# Shaping a nanobody interface against a Nudix hydrolase domain protein

The target is a Nudix hydrolase domain-containing protein from Actinomycetota.

Target sequence: MDPEAPEPVRCVGGIVHDADGRLLLVLRANDPGRGQWSLPGGKVEPGETDAEAVSREMSEETGLLVRPGALAGTVVRGPFEIHDYFCTIADGDPRPGDDALAVRWVDAREYASLEQSGALVADLTTALRDWNALPRRL

Starting nanobody, numbered sequentially along its chain: QLQLVESGGGLVQAGGSMRLSCAASGSISDSFDGWHRQAPGKQRELVAAIRNGKTVADDSVKGRFTISRDNTKNTVYLQMNSLKVEDTAVYYCARMPLDERPLRYYWGQGTQVTVSS

Modelled complex:
Amino acid sequence: MDPEAPEPVRCVGGIVHDADGRLLLVLRANDPGRGQWSLPGGKVEPGETDAEAVSREMSEETGLLVRPGALAGTVVRGPFEIHDYFCTIADGDPRPGDDALAVRWVDAREYASLEQSGALVADLTTALRDWNALPRRL
Amino acid sequence: QLQLVESGGGLVQAGGSMRLSCAASGSISDSFDGWHRQAPGKQRELVAAIRNGKTVADDSVKGRFTISRDNTKNTVYLQMNSLKVEDTAVYYCARMPLDERPLRYYWGQGTQVTVSS
């Protein structure tokens, strides 16, 4: 690491699948991933644990109440260091909040279409594949 | 069948202004609409986009470019002010209907914008 580089911005994301194996994605209004589809998430606020941040961001961006689970892994995107957690739904149906332009359950066919058109954030497919978290075909 | 037709491109002097238009065929829908650009030797990049009045823009164009949508004409506009030579590119209109499946982009043919010094 370059000792003069600024500290990375710690972020979290949530990986949520529905009962049919669709993946929850958001169309981002802000960086990282502005104007692209990505996992819901955002910056960790001072004093929050990652689990608290995931729960808060999922509620704010999608309206879902989730139970954060195991860490799937970490992705670096520019100045952002993003820690993505598997989550289960405790309550609610998704709808977009302030940080999202849209929220959708995405099946494998739709995921491929978004990827082919360049609509996904960089490295999302590689990360989801490594974590065995890609949406399933319906 | 959705078709997108761009217009308004051309040659403009640095510091000048230009307005691009993107007319969409068919009925008005809930969509994510945007302008992308591709300069020679570079990858296509998002310039600005809009949905339900909420906008996003690349940092390099904030304060200079404004995206808007007129639903009565099913048309999306990109107003470009204070143009720089670096803005020279082919500009593409894109629409992703959010009320149909599968989710996908539809693209226009592109319009050349050339900014001369």
């Amino acid at each position: 690491m370059d000792p003069e580089a600024p500290e990375p911005v710690r972020c979290v994301g949530g990986i949520v699948h529905d009962a049919d194996g669709r993946l929850l994605l958001v169309l981002r209004a802000n960086d990282p991933g502005r104007g692209q589809w990505s996992l819901p998430g955002g910056k960790v606020e001072p004093g929050e644990t990652d689990a608290e941040a995931v729960s808060r961001e999922m509620s704010e961006e999608t309206g879902l109440l989730v139970r954060p689970g195991a860490l799937a892994g970490t992705v670096v995107r520019g100045p952002f260091e993003i820690h993505d957690y598997f989550c289960t739904i405790a309550d609610g149906d998704p709808r977009p909040g302030d940080d999202a332009l849209a929220v959708r359950w995405v099946d494998a066919r739709e995921y491929a279409s978004l990827e082919q058109s360049g609509a996904l954030v960089a490295d999302l497919t590689t990360a989801l594949r490594d974590w065995n978290a890609l949406p399933r075909r319906l | 069948q959705l078709q997108l037709v761009e217009s308004g491109g051309g040659l403009v002097q640095a510091g000048g202004s230009m307005r691009l238009s993107c007319a969409a065929s068919g009925s008005i829908s809930d969509s994510f609409d945007g302008w992308h650009r591709q300069a020679p030797g570079k990858q296509r990049e998002l310039v600005a986009a809009i949905r339900n009045g909420k906008t996003v823009a690349d940092d390099s164009v904030k304060g200079r470019f404004t995206i808007s949508r007129d639903n009565t004409k099913n048309t999306v506009y990109l107003q470009m002010n204070s143009l720089k030579v670096e803005d020279t590119a082919v500009y593409y209109c894109a629409r992703m209907p959010l009320d149909e499946r599968p989710l996908r982009y539809y693209w226009g043919q592109g319009t050349q914008v050339t900014v001369s010094s």

Every structure and effect described here is a computed prediction, and none rests on a binding measurement.

## CDR3 beside target Glu110

The first mutant changes binder arginine 101 to lysine and is predicted to improve binding. Both side chains rest against target Glu110 and form a salt bridge with it. Lysine gives up a hydrogen bond to the backbone of target Trp105, but also escapes a close approach to the positive Arg22. Keeping the attraction while shedding the repulsion may explain the gain. This mutant becomes the incumbent, the best design so far and the base for further mutations.

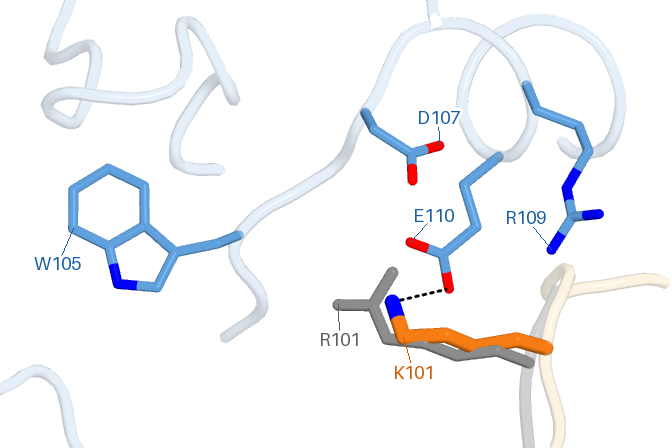
Arginine 101 to lysine, with the old side chain gray, the new one orange, and target Trp105, Asp107, Arg109 and Glu110 blue. Here and below, any dashes link polar atoms that lie close in one sampled model; a bond that most other predictions lack is treated as absent in the text.

## The hydrophobic surface around target Leu27 and Trp37

Changing phenylalanine 32 to tyrosine and leucine 103 to glycine is predicted to impair binding severely. In the incumbent, Phe32 of CDR1 covers target Leu27, Gly35 and Leu101, while Leu103 of CDR3 lies against target Trp37, Arg104 and Leu114. The mutant cannot be placed reliably on the target, so its contacts are unknown. Glycine removes a hydrophobic side chain and may loosen the loop, but the two mutations are not separated here.

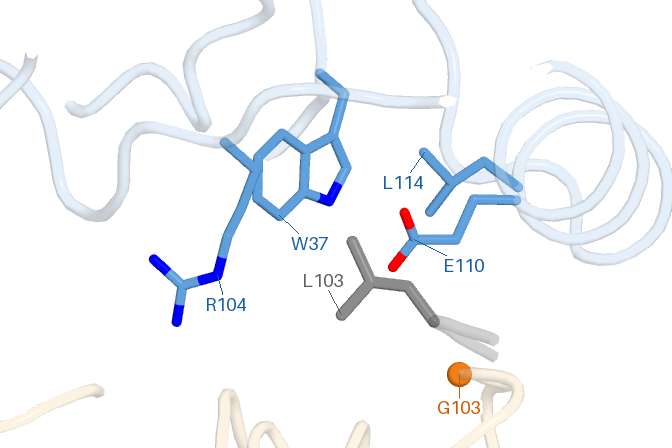
Leucine 103 to glycine, overlaid on the incumbent's pose beside target Trp37, Arg104, Glu110 and Leu114.

Phenylalanine 32 to isoleucine, alone, is predicted to impair binding sharply. Ile32 still reaches target Leu27 but loses Gly35 and Leu101, and binder Leu98 and Leu103 both come away from target Trp37. An aromatic ring seems to span this patch in a way that a shorter, branched side chain cannot.

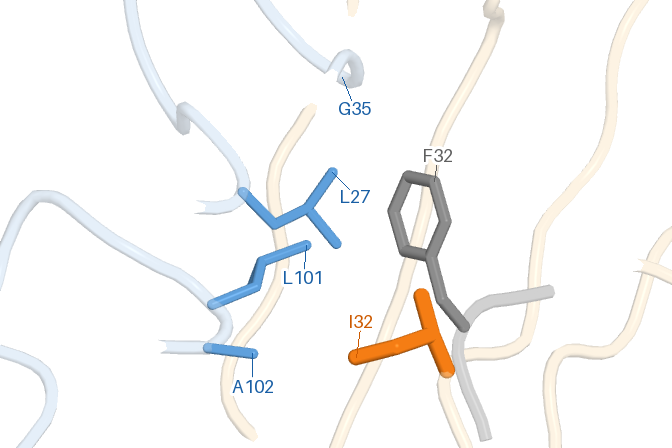
Phenylalanine 32 to isoleucine, with target Leu27, Gly35, Leu101 and Ala102.

## Across CDR2 and CDR3

The next mutant takes alanine 57 to tryptophan and proline 102 to glutamine, and is predicted to impair binding greatly. In CDR2, Trp57 merely keeps alanine's backbone hydrogen bond to target Arg34. In CDR3, Pro102 sits against target Glu110 and Ser113, whereas glutamine only grazes that region. Binder Lys101 also loses its salt bridge, and Leu103 its hydrogen bond to target Ser113. Proline's rigidity may hold the loop against the target helix, though Trp57 could share the blame.

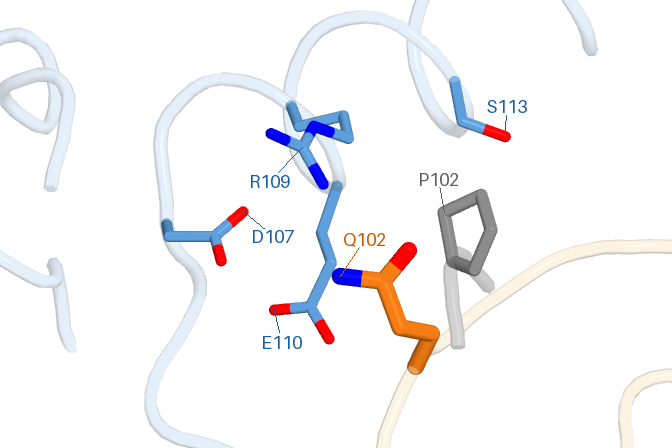
Proline 102 to glutamine, near target Asp107, Arg109, Glu110 and Ser113.

Together, threonine 55 to isoleucine, leucine 98 to phenylalanine and lysine 101 to arginine are predicted to improve binding. Phe98 keeps leucine's contact with target Trp37 and adds Ala102, while losing a backbone hydrogen bond to target Arg104. Position 55 has no lasting contact before or after. The restored Arg101 lacks the salt bridge and now sits near the like charge of target Arg104.

Elsewhere, binder Val56 gains contact with target Leu101, and binder Tyr105 hydrogen bonds to the backbone of target Gly35. Broader packing by the Phe98 ring is a plausible cause of the gain, but no mutant isolates it. All three mutations pass into the new incumbent.

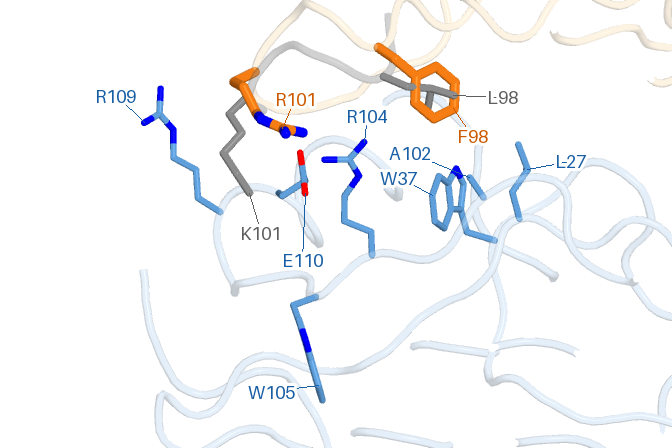
Leucine 98 to phenylalanine and lysine 101 to arginine, with target residues including Trp37, Ala102, Arg104 and Glu110.

Combining phenylalanine 32 to tyrosine, valine 56 to isoleucine and arginine 101 to proline is predicted to impair binding. Ile56 meets the same target residues as valine: Ala29, Arg34 and Leu101. Tyr32 loses target Gly35, Pro101 makes no persistent contact, and neighboring Pro102 comes off target Glu110. The lost contacts thus point toward CDR1 or CDR3 more than position 56.

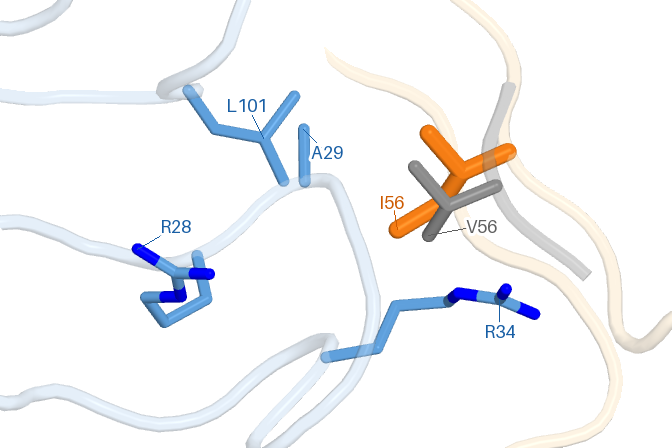
Valine 56 to isoleucine, among target Arg28, Ala29, Arg34 and Leu101.

## CDR2 against target Arg34 and Leu101

Valine 56 to glycine, paired with alanine 57 to tryptophan, is predicted to impair binding heavily. Glycine gives up all of valine's packing, and Trp57 only brushes target Arg34, without the backbone hydrogen bond. A new salt bridge from binder Asp58 to that arginine does not make up the difference. Since Trp57 keeps the bond in the earlier mutant with Val56, valine probably helps hold this stretch of backbone in place.

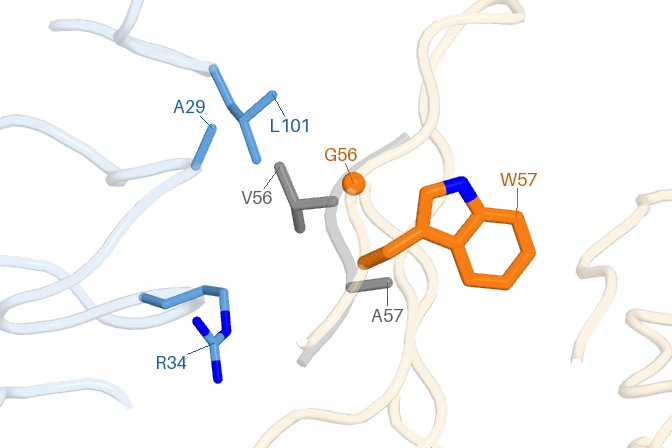
Valine 56 to glycine and alanine 57 to tryptophan, with target Ala29, Arg34 and Leu101.

On its own, valine 56 to tryptophan is predicted to impair binding. The large ring retains valine's partners and adds a hydrogen bond to the backbone of target Ala29, and binder Asp58 again pairs with target Arg34. However, binder Ala57 loses its backbone bond to Arg34, and binder Lys54 no longer leans on target Leu101. The bulk appears to win new contacts by displacing useful neighbors.

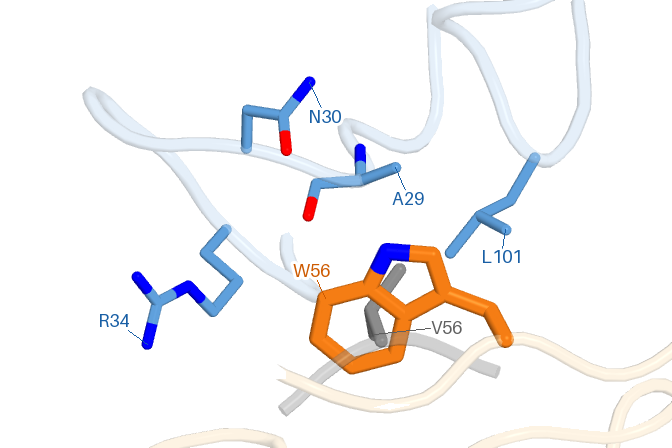
Valine 56 to tryptophan, beside target Ala29, Asn30, Arg34 and Leu101.

A mutant carrying arginine 51 to leucine, alanine 57 to tyrosine and arginine 101 to serine is predicted to leave binding about the same. Leu51 trades a hydrogen bond to the backbone of target Leu101 for hydrophobic contact with that residue. Tyr57 preserves the backbone bond to target Arg34, and Ser101 only skims target Arg109. These exchanges may each be neutral or may cancel out, and the incumbent stays.

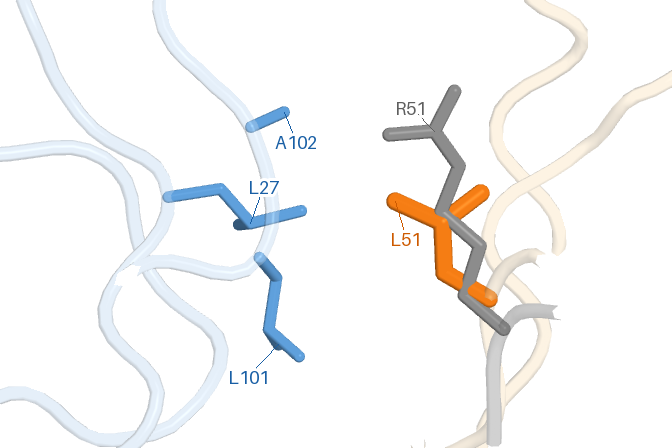
Arginine 51 to leucine, with target Leu27, Leu101 and Ala102.

## CDR3 along the target helix

Changing binder proline 102 to tryptophan, leucine 103 to proline and arginine 104 to valine is predicted to impair binding by a wide margin. Trp102 lies on target Arg109 and Glu110, and Val104 settles against target Ser113, Leu114 and Ser117, a stretch that arginine hardly reaches. Pro103, however, loses leucine's packing against target Trp37 and Glu110 and its backbone hydrogen bonds to Glu110 and Ser113. Proline has neither leucine's reach nor a backbone amide hydrogen, which makes it a likely contributor.

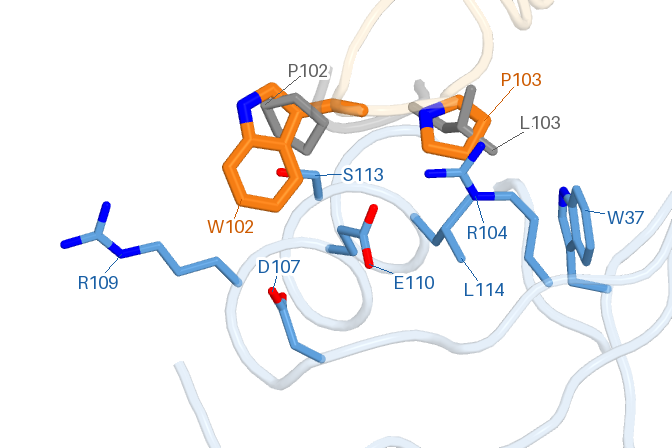
Leucine 103 to proline and proline 102 to tryptophan, with target residues including Trp37, Arg104, Glu110 and Ser113.

With arginine 101 to glutamine, predicted binding is essentially unchanged. Glutamine replaces the like-charge approach to target Arg104 with a hydrogen bond. That looks favorable, and the contacts do not explain why it brings no gain. The incumbent keeps Arg101.

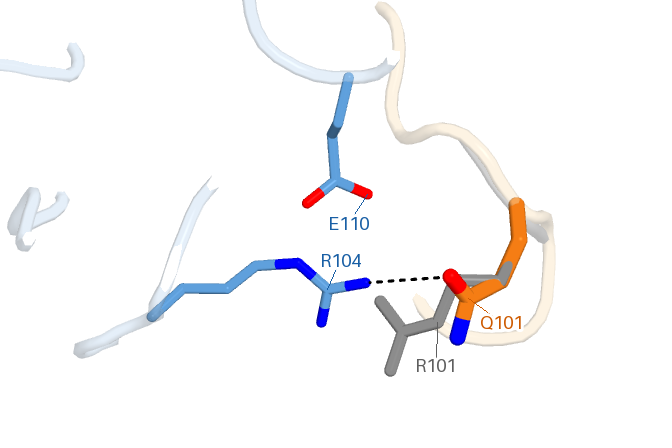
Arginine 101 to glutamine, near target Arg104 and Glu110.

## CDR1 and CDR2 around target Leu101

Phenylalanine 32 to tyrosine and arginine 101 to proline, now with Val56 left in place, are predicted to impair binding. Once more Tyr32 misses target Gly35, and binder Pro102 leaves target Glu110. Ile56 is therefore unnecessary for the earlier decline, although this pair cannot distinguish the tyrosine's effect from the proline's.

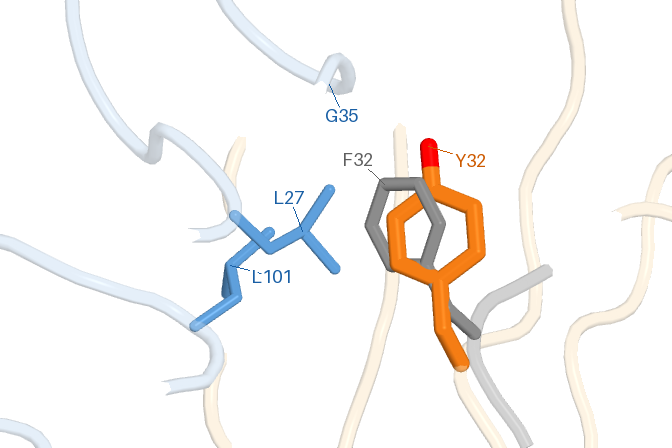
Phenylalanine 32 to tyrosine, with target Leu27, Gly35 and Leu101.

The single mutation arginine 51 to asparagine is predicted to impair binding strongly. Asn51 scarcely reaches target Leu101 and loses the hydrogen bond to its backbone. Farther away, binder Phe32 leaves target Gly35, and binder Tyr105 and Trp107 lose their hydrogen bonds to target Ser117. Read alongside the Leu51 mutant, this suggests that position 51 must engage target Leu101 by bonding or packing, and that a short polar side chain manages neither.

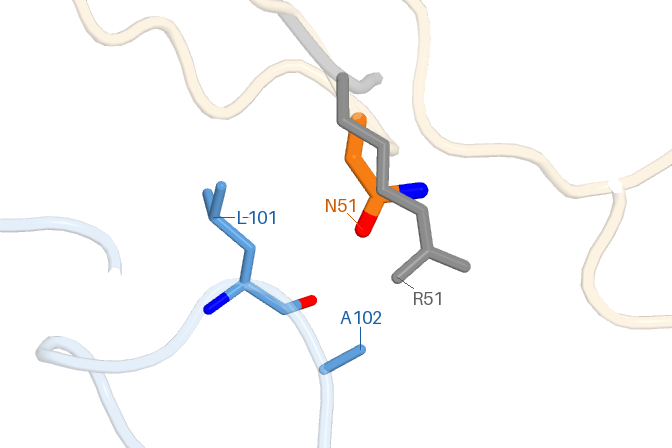
Arginine 51 to asparagine, beside target Leu101 and Ala102.

## The target loops at Gly35 and Ala119

Pairing phenylalanine 32 to tyrosine with tyrosine 105 to isoleucine is predicted to improve binding. In CDR3, Ile105 gives up tyrosine's hydrogen bond to target Gly35 but keeps the backbone bond to Ser117, and its packing extends from target Ala119 to Ser117 and Gly118. A compact hydrophobic side chain may fit these small residues more closely, although binder Met96 loses touch with target Leu114.

Tyr32 here retains all of phenylalanine's contacts, including target Gly35. That casts suspicion on Pro101 in the earlier mutants, without showing that tyrosine itself helps. The mutant becomes the incumbent with both mutations.

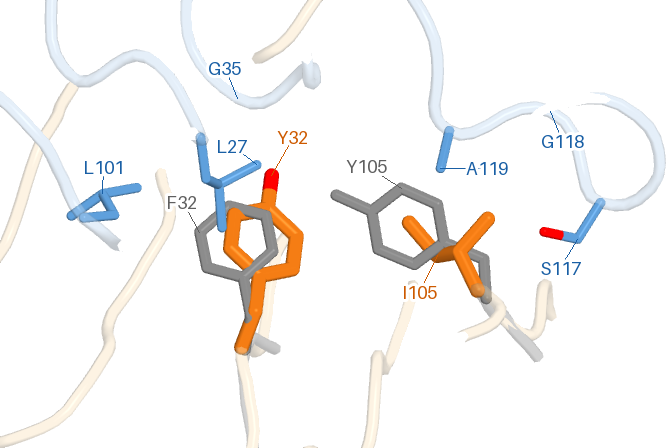
Tyrosine 105 to isoleucine and phenylalanine 32 to tyrosine, with target Leu27, Gly35, Leu101, Ser117, Gly118 and Ala119.

Phenylalanine 98 to tyrosine, arginine 101 to asparagine and isoleucine 105 to asparagine are together predicted to impair binding drastically. No trustworthy arrangement of the complex emerges, so only the old contacts offer guidance. Phe98 lies against target Trp37 and Ala102, and Ile105 against target Ser117 through Ala119. Burying polar groups at either site could cost them their bonds to water without supplying new partners.

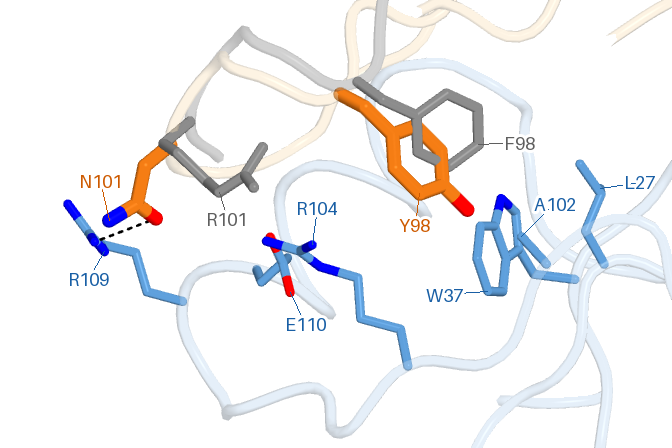
Phenylalanine 98 to tyrosine and arginine 101 to asparagine, with target residues including Trp37, Ala102, Arg104 and Glu110.

In CDR2, aspartate 58 to serine is predicted to make little difference to binding. It removes a negative charge near target Asp31 and leaves only a glancing contact with target Arg34. That repulsion apparently costs little, and the incumbent stands.

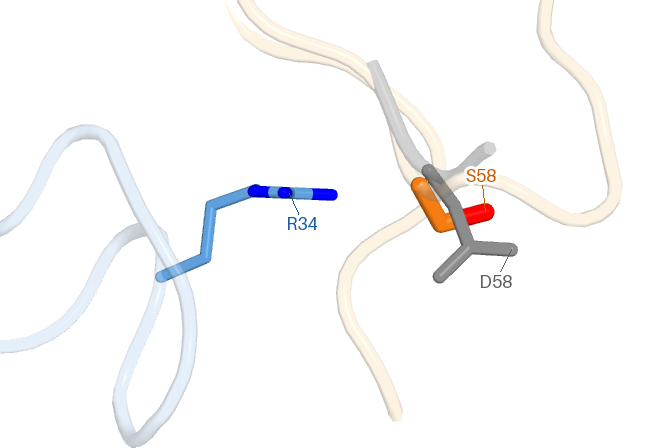
Aspartate 58 to serine, beside target Arg34.

## The whole interface

The best design overall is the last incumbent: QLQLVESGGGLVQAGGSMRLSCAASGSISDSYDGWHRQAPGKQRELVAAIRNGKIVADDSVKGRFTISRDNTKNTVYLQMNSLKVEDTAVYYCARMPFDERPLRIYWGQGTQVTVSS

It differs from the start by phenylalanine 32 to tyrosine, threonine 55 to isoleucine, leucine 98 to phenylalanine and tyrosine 105 to isoleucine, with position 101 back at arginine. Together these mutations are predicted to improve binding greatly, and the interface is modelled with confidence.

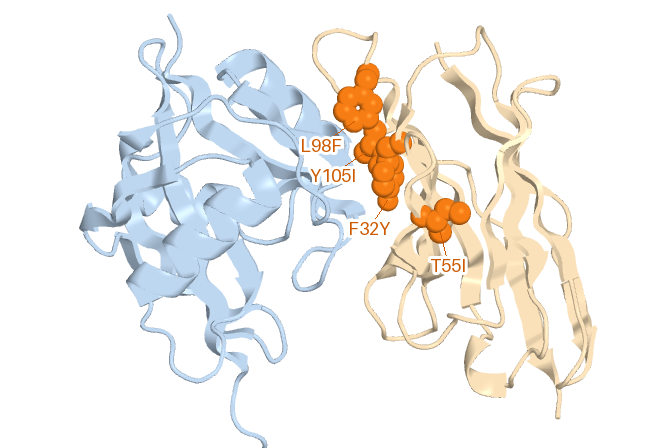
The final complex, with the target pale blue, the binder pale orange and the side chains that differ from the start as orange spheres.

The predictions favor a binder that covers target Leu27, Trp37 and Leu101 with well-fitted, largely hydrophobic side chains: an aromatic ring at binder position 32, valine at 56, phenylalanine at 98 and leucine at 103. Binder Pro102 and Ile105 extend the contact along the target helix and the loop beyond it, though the evidence for positions 98, 102, 103 and 105 comes only from combined mutations. Position 51 appears to need a side chain able to engage target Leu101, such as arginine or leucine.

They also favor preserving the backbone hydrogen bonds from binder position 57 to target Arg34, from 103 to target Glu110 and Ser113, and from 105 to target Ser117. Binder position 101 prefers lysine to arginine in the starting design, while arginine, glutamine and serine fare similarly in a later one.

The predictions disfavor isoleucine at binder position 32, asparagine at 51 and tryptophan at 56. They also weigh against combinations that put glycine at 56 or 103, put proline at 101 or 103, replace Pro102, or make 98 and 105 more polar. An added hydrogen bond or salt bridge is expected to help little if it unsettles the contacts around it.